# Shaping a nanobody against the RNA methyltransferase TrmH

A lone tryptophan, set on a strand among lysine-rich helices and their adjoining loops, is the most distinctive residue of this site on TrmH, an RNA methyltransferase from Mycoplasma. Every structure here is computed rather than measured, and each effect reflects how a structure prediction model rates the interface.

Target sequence: MNWKDKLFLNGKKSVLEALQQEELRKLIANVFLPSSQRELLSECERLKVPYSLKSKSWLSTLQGETNSKYRDVFAFLNSKPQLTFQELLFELAKTDSPQLIVMVDKLQDSYNFGAILRTCVAAGVTYIIYSTTNNVRLNSIILKTSQGYALHANLIPVPNLANALEKLKKIGFWSYAASLREDSKCFSEVEFVPRSVLILGNEGKGISCRVEKLADWRVTIPLKNGVSSLNVSVAGGILIYEWVKQNGAILKDKSHTLNFEELQLK

Starting nanobody: QVQLVESGGGLVQAGGSLRLSCAASGFTFPGNAMAWFRRAPGKEREFVAAIYFALDLTFYTDSVKGRFTISRDHAKNTVSLQMNSLRPEDTAVYYCATKVGGTTYDYWGQGTRVTVSA

Computed backbone of the complex, before any changes:
């Protein structure tokens, strides 16, 4: 099997963290490790996760093809099914709980997308819409920069972001475009309603004109000292957590918080 | 002021059919969507079916697909739930709910009881 085309996590820490999370563990196709990785081997056996013991020379061959900086352990993953837009509409119909949907337009940097996905998952924002025509797709760089948490997100690929936005507006979502335009409202002065779409754009090109025009609000983060823009993942984090601040107590999973602190090592 | 009134509940033998209706008053249009929910004795309320008016789309929970049909009657300002091939597991109080002016189900009916005997 050609493992170059599969998503992977590498390194002892990342693989152990994936094994401890049931949803990630279910996606593991196989773990490749040397027999010297005794803790990881024991966990694979205890959790009944598929593994193969390989020599360091074999693993070095795999590392060269994957361009990974951790060279002794790989967890290769099956593809995660993405939601269709129709399936998203079904999930939205089943409940009226607060929902922030993040829409990314022309985001081509895998590191920024991975960081945004990690922040979304941490905030309890699991529905992310992206364009199949102009956005980077889920890949191992995104998986690495999100520390595997990108696989907790429900990615919704659409051919046309403007059409998807129109439909969300018709079912009562309010939309907020991150913008540096002169007529943008300061993010701290905008009311983020419980069911919102936050639209984040390309690092240099911003949000496409049609999508920005369809947005109900253009929202900005005030900048001082001549700074012209923030990194899109940083801007996204600020805006996502402003929605969380205004819409309250969605993040009440104390067991998740405790597990995060227990897993944070050097 | 929007009010929702369910009707059409009752007792039916397994394999039978019932048609529930939800009538809206106070407005000509009941909002963005209408949905049916149900609560069985001792259980939490669960989603059954919805219709998004602006998109002309319907959705069903898996346990009722192929047996239940949600539809709208513009002339009567009502939404109906046709329930065929009823099972004892469908026994519940059925509620209609609508989203008016927002994304939350703001208005709920009082419910209509459906009992399906074995």

Numbering runs sequentially along each chain and follows no antibody scheme. At the start, the binder's framework F47 and CDR2 residues Y52 and F59 cover a helical patch formed by target L89, F90, A93, K94 and I171, while CDR3 lies against target D96, G172 and R195. Each candidate is made from the best design so far, the parent, and compared with it.

## CDR1 and CDR3

The first candidate combines G31L in CDR1 with G101R in CDR3, and predicted affinity rises. Neither glycine has a steady partner, and L31 finds none either. R101, however, lies against target G172 and W174, hydrogen bonds to the backbone of F173 and forms a salt bridge with D216, while its own backbone bonds to W174. Next door, binder G102 gains main-chain hydrogen bonds with target G172 and R195.

An arginine can lay its long stem along a ring and still reach a carboxylate, which plausibly outweighs the like charge of nearby target K169. It is the likelier contributor, although the replacements are not separated. Both carry forward.

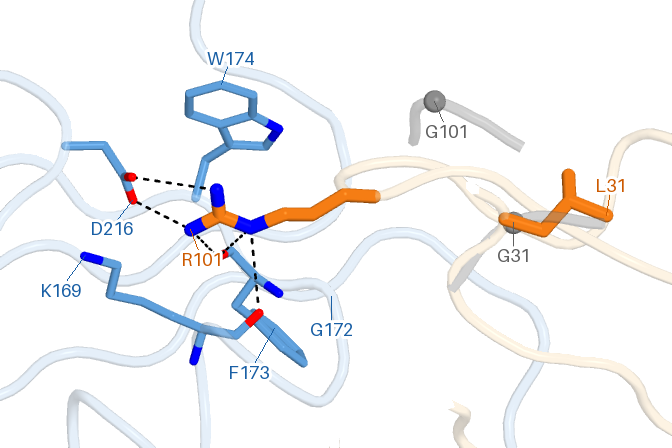
G101R and G31L, with the old binder laid onto the new pose, showing old side chains in gray, new ones in orange and target K169, G172, F173, W174 and D216 in blue. These views use one predicted model apiece and draw its polar contacts as dashes; the text counts only contacts that most of the models share.

## CDR2 and the helical patch

Y52H, alone in CDR2, is predicted to weaken binding greatly. The parent's tyrosine rests on target A93 and I171, whereas with histidine the model cannot place the nanobody reliably. A smaller, more polar ring probably covers these nonpolar side chains poorly.

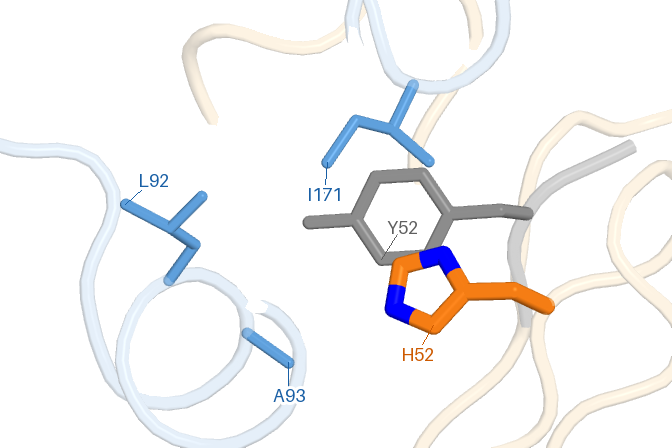
Y52H beside target L92, A93 and I171.

With A54D, L55Q and F59W together, the candidate scores far below the parent. Binder A54 and L55 normally lean on target K170, and F59 sits against L89, F90 and A93. The variant has no dependable pose to inspect. Polar groups may suit the lysine's hydrocarbon stem badly, or tryptophan may be too bulky for the phenylalanine's place, but the effects cannot be told apart.

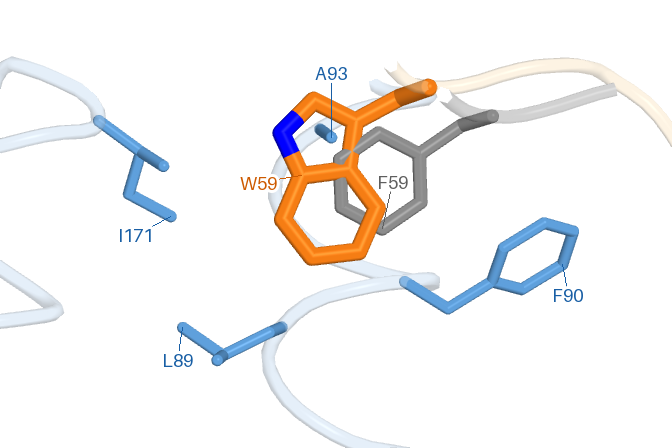
F59W with target L89, F90, A93 and I171.

## CDR3 along the target loops, and its CDR2 neighbours

Next come L55T, G102D and T104Q, and the modelled interface deteriorates sharply. In the parent, L55 touches target K170, G102 pairs its backbone with target G172 and R195, and T104 nestles against the target's D96, S97 and P98. No convincing arrangement emerges for the variant. Glycine lets two backbones approach closely, so a side chain at 102 is one plausible cause.

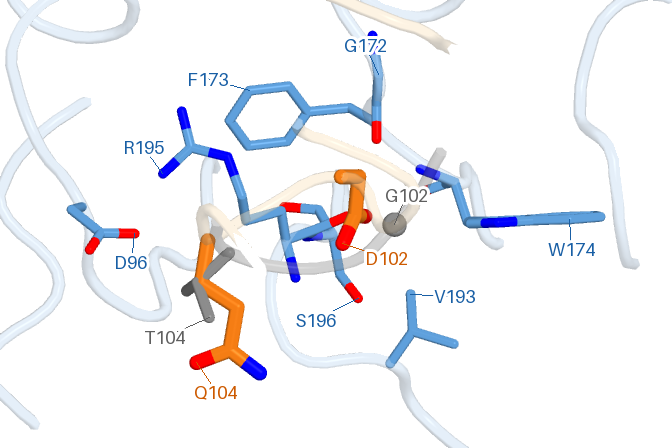
G102D and T104Q laid onto the parent's pose, near target D96, G172, W174 and R195.

G102I with T103W makes the nanobody much less likely to bind, by the model. Binder T103 only grazes target R195, so it has little to lose compared with the backbone pairing of G102. The pose becomes uncertain, and I suspect crowding, which either large side chain could cause.

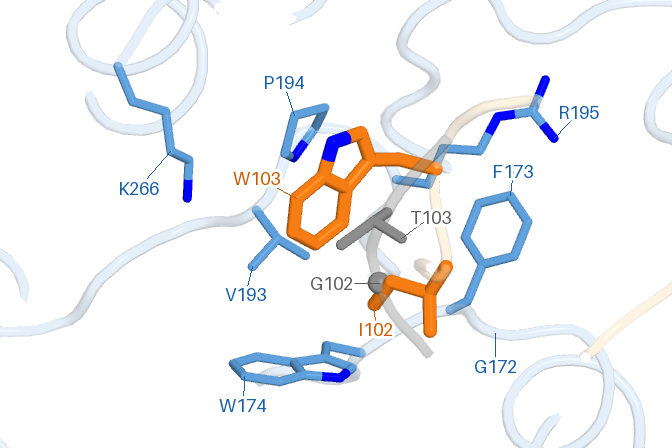
G102I and T103W among target G172, W174, V193, P194 and R195.

For G102Q plus T104Y, predicted affinity falls steeply. These replacements alter both the glycine that bonds to target G172 and R195 and the threonine on the target's D96 loop, and the model finds no settled complex. Acidic, branched and neutral polar residues have now all fared badly at 102. That suggests a need for glycine itself, though each came with other replacements.

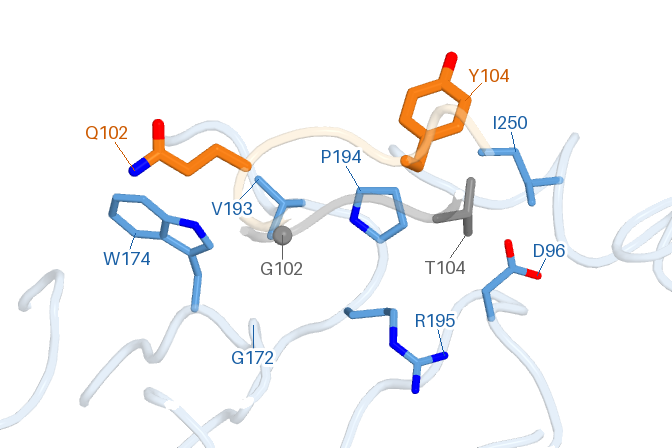
T104Y and G102Q near target D96, G172, W174, P194 and R195.

The combination of Y52K, L55V and T103V scores far below the parent. It changes the ring on target A93 and I171, the leucine on target K170 and the threonine that brushes target R195, leaving no trustworthy pose. Lysine puts a flexible, charged chain where a broad ring was, and the earlier histidine result makes position 52 the leading suspect.

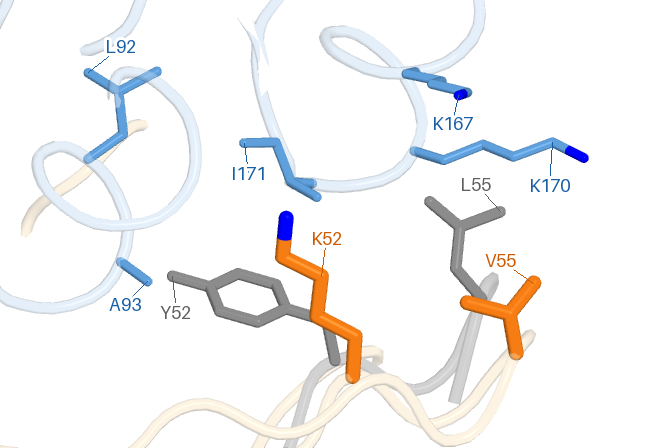
Y52K and L55V laid onto the parent's pose, with target L92, A93, K167, K170 and I171.

Y105R, a single CDR3 replacement, is predicted to weaken binding severely. The tyrosine lies against target D96, so one might expect an arginine to make a salt bridge there. Instead the model loses confidence in the placement. The ring's shape seems to matter more than an opposite charge.

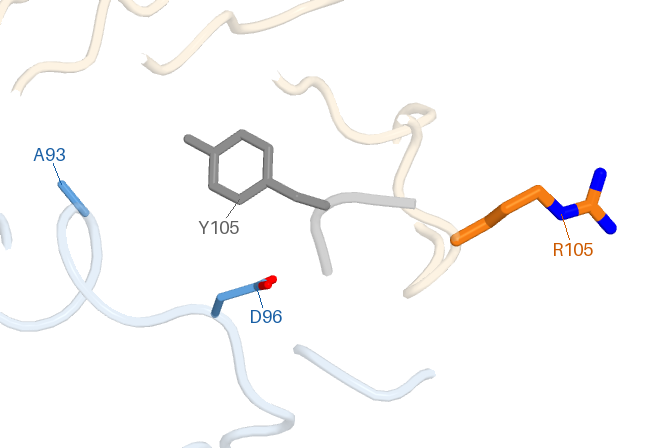
Y105R laid onto the parent's pose, beside target A93 and D96.

## The edges of the interface

L57D, T103L and D106N arrive together, and the modelled interface improves. In CDR2, L57 hardly reaches target I171, whereas D57 hydrogen bonds to target Q86. In CDR3, L103 trades the threonine's glancing touch for packing against target P194 and F260, and its backbone bonds to R195. Binder position 106 has no steady partner before or after, while binder N32 gains contact with target G172.

Two underused positions thus acquire chemistry that suits their neighbours, a hydrogen bond acceptor by an amide and a hydrophobe by a proline. Their individual shares are unknown, and all three replacements enter the parent.

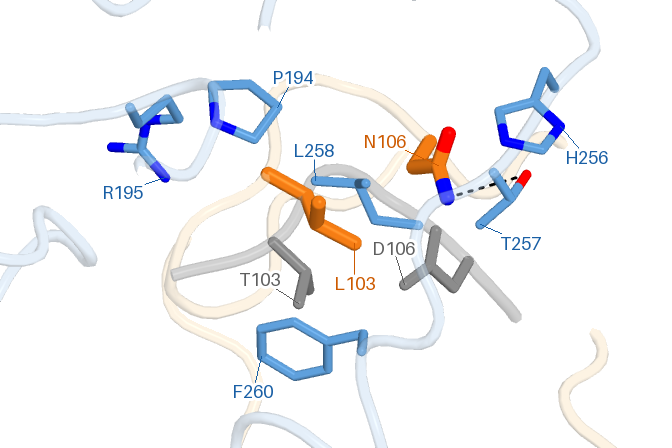
T103L and D106N with target P194, R195, H256, T257, L258 and F260.

F53L in CDR2 makes the nanobody more likely to bind, by the model. Neither side chain holds a lasting contact with the target, so the effect is presumably indirect, perhaps through how the loops settle. Elsewhere, binder K99 gains a hydrogen bond to the backbone of target T95, the backbone of binder Y105 bonds to target D96, and binder F59 loses its touch on target Q86. The leucine is kept.

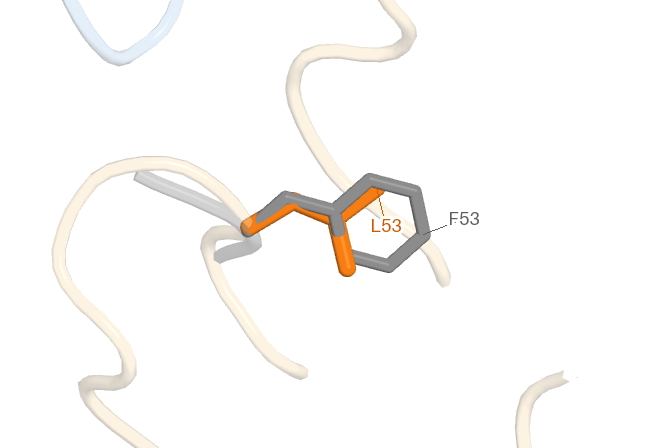
F53L, with no target residue close enough to be drawn.

With F29S in CDR1, predicted affinity falls a long way. Position 29 has no steady target contact as either residue. Hydrogen bonds are lost at a distance, between binder K99 and target T95 and between the backbone of binder L103 and target R195, but the contacts do not establish why the cost is so large. The parent stays as it is.

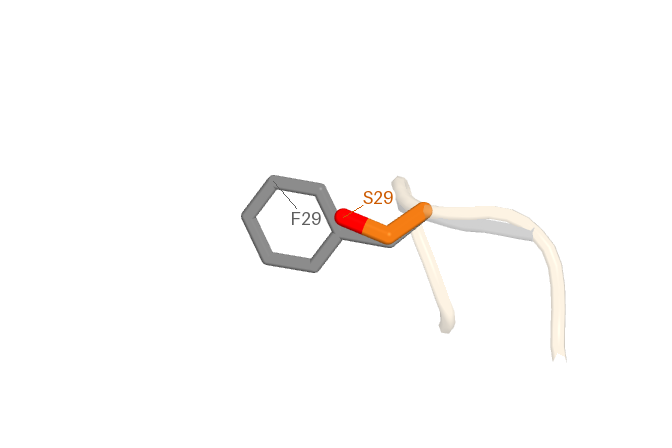
F29S, with the old binder laid onto the new pose and no target residue near enough to show.

## The CDRs around target I171 and R195

A candidate carrying N32F, D57Y and F59S is far less likely to bind, by the model. In the parent, N32 hydrogen bonds to the backbone of target K170 and fits against I171 and G172. Binder D57 bonds to target Q86, and binder F59 covers target L89 and F90. The variant cannot be placed with confidence. Two small polar residues become bulky rings and a packing ring disappears, and any of these could be responsible.

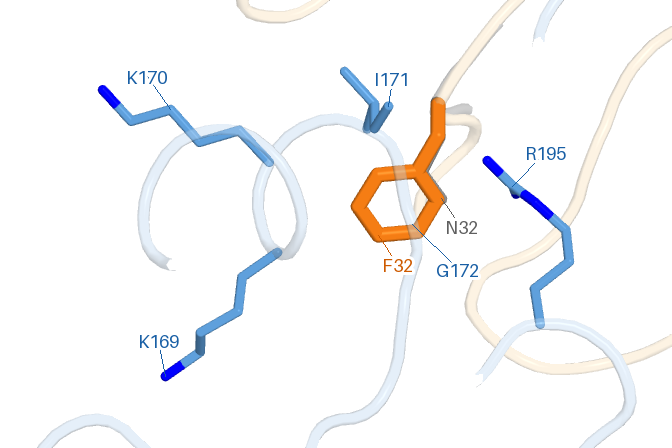
N32F laid onto the parent's pose, near target K169, K170, I171, G172 and R195.

A33V, K99R and R101S leave predicted affinity essentially unchanged, and are not carried forward. Position 33 has no steady contact either way. Like the lysine, R99 lies against target R195 despite their shared charge and bonds to the backbone of target L92, though the bond to T95 is gone. S101 still touches target G172 but gives up W174 and the D216 salt bridge. Those contacts are either dispensable here or offset by the other replacements.

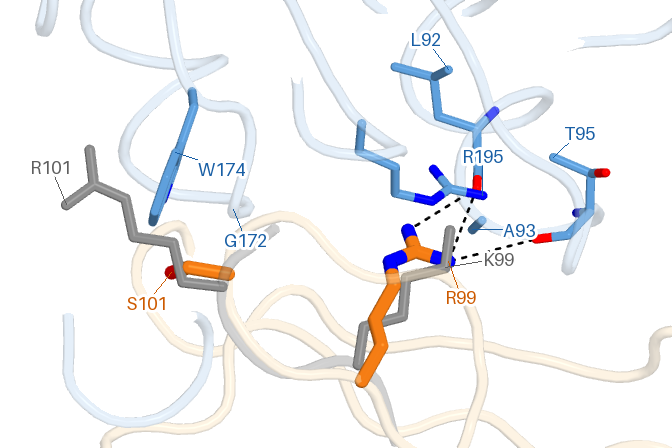
K99R and R101S, with the old binder laid onto the new pose, among target L92, T95, G172, W174 and R195.

When Y52I joins K99R and R101A, the modelled interface deteriorates badly. In this parent, Y52 hydrogen bonds to the backbone of target L89 and A93 and packs against both, as well as I171. Isoleucine retains only the I171 contact. R99 bonds to the backbone of target I171 in place of L92 and T95, and A101 keeps only target G172.

Binder N32 and A54 also lose packing, and a new salt bridge from binder D57 to target K167 does not compensate. Since the previous candidate tolerates R99 with a small residue at 101, losing the tyrosine is the most probable cause.

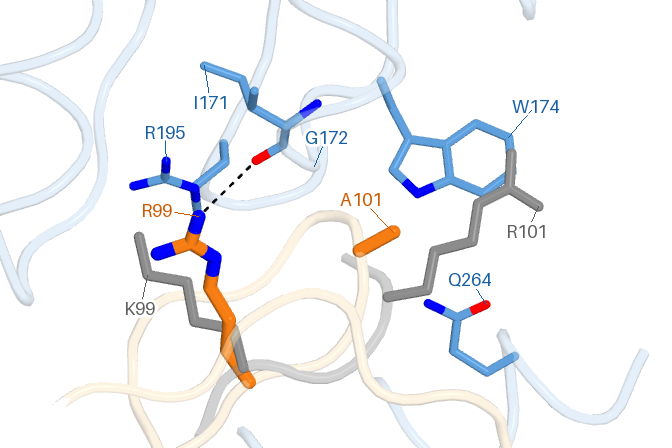
K99R and R101A, with the old binder laid onto the new pose, near target I171, G172, W174 and R195.

F29S, A33V and K99R together score above the parent, and all three are kept. Positions 29 and 33 make no steady target contact in either form. R99 stays against target R195 but lacks the lysine's bonds to the backbone of L92 and T95. Binder N32 gains packing on target K170, while binder L103 loses its backbone bond to R195.

These contacts do not explain the gain. F29S alone is very costly and loses the same bonds to target T95 and R195, so those bonds are unlikely to decide the outcome. The serine's effect appears to depend on V33, R99 or both, perhaps through packing within the nanobody.

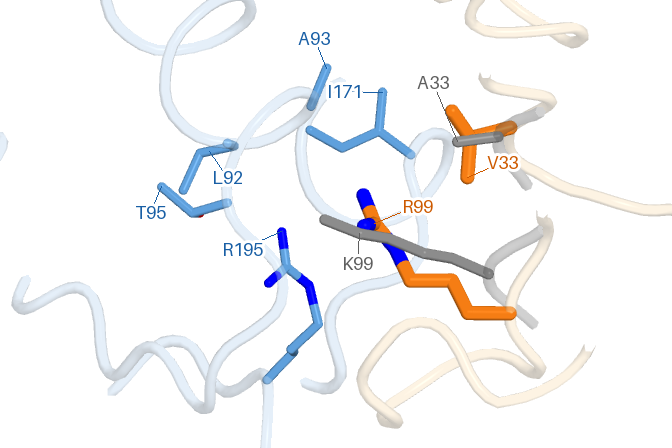
K99R and A33V with target L92, A93, T95, I171 and R195.

G102V with Y105I is predicted to weaken binding drastically. The parent's G102 pairs with the backbone of target G172 and R195. Its Y105 bonds to the backbone of target A93 and meets target D96 through both packing and a main-chain hydrogen bond. With branched aliphatic residues in their place, the model finds no credible pose, in keeping with earlier results at both positions.

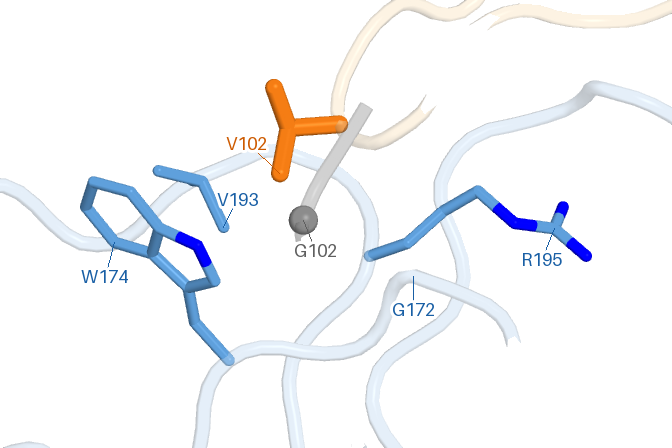
G102V beside target G172, W174, V193 and R195.

## The whole interface

The best design is the candidate that adds F29S, A33V and K99R to the inherited G31L, F53L, L57D, G101R, T103L and D106N. It scores far above the starting nanobody, and its interface is predicted with confidence.

Its sequence: QVQLVESGGGLVQAGGSLRLSCAASGFTSPLNVMAWFRRAPGKEREFVAAIYLALDDTFYTDSVKGRFTISRDHAKNTVSLQMNSLRPEDTAVYYCATRVRGLTYNYWGQGTRVTVSA

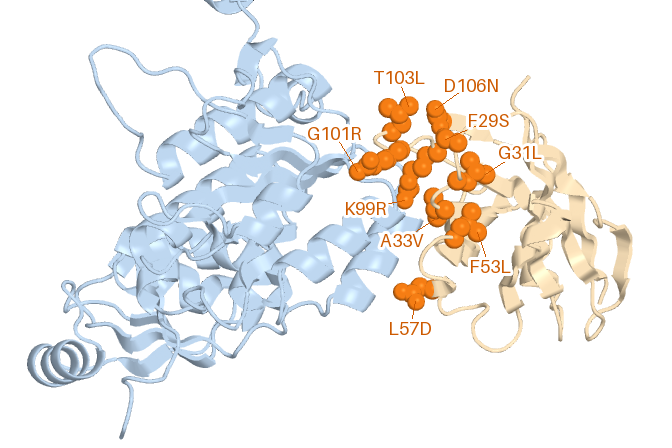
The whole final complex, with the target in pale blue, the binder in pale orange and side chains that differ from the start as orange spheres.

On the target's helical patch, the predictions favor aromatic cover from binder F47, Y52 and F59. The evidence is clearest for tyrosine at 52, which supplies both a ring and hydrogen bonds to the target backbone. Around these residues, the favored design has a small polar N32 by target K170 and I171, nonpolar A54 and L55 against target K170, and D57 facing target Q86. Framework R45 forms a salt bridge with target D96, although neither it nor F47 is tested by replacement.

In CDR3, the predictions favor glycine at 102 for backbone pairing with target G172 and R195, leucine at 103 against target P194, and T104 and Y105 along the target's D96 loop. Arginine at 101 suits target W174 and D216, though serine is tolerated in one combination.

They argue against replacing binder Y52 or Y105 and, on the evidence of combined replacements, against adding a side chain at 102 or disturbing N32, F59 and T104. A nearby charge is a poor guide on its own. Binder positions without steady target contact, such as 29 and 53, can still shift predicted affinity, and are best judged in the sequence that will carry them.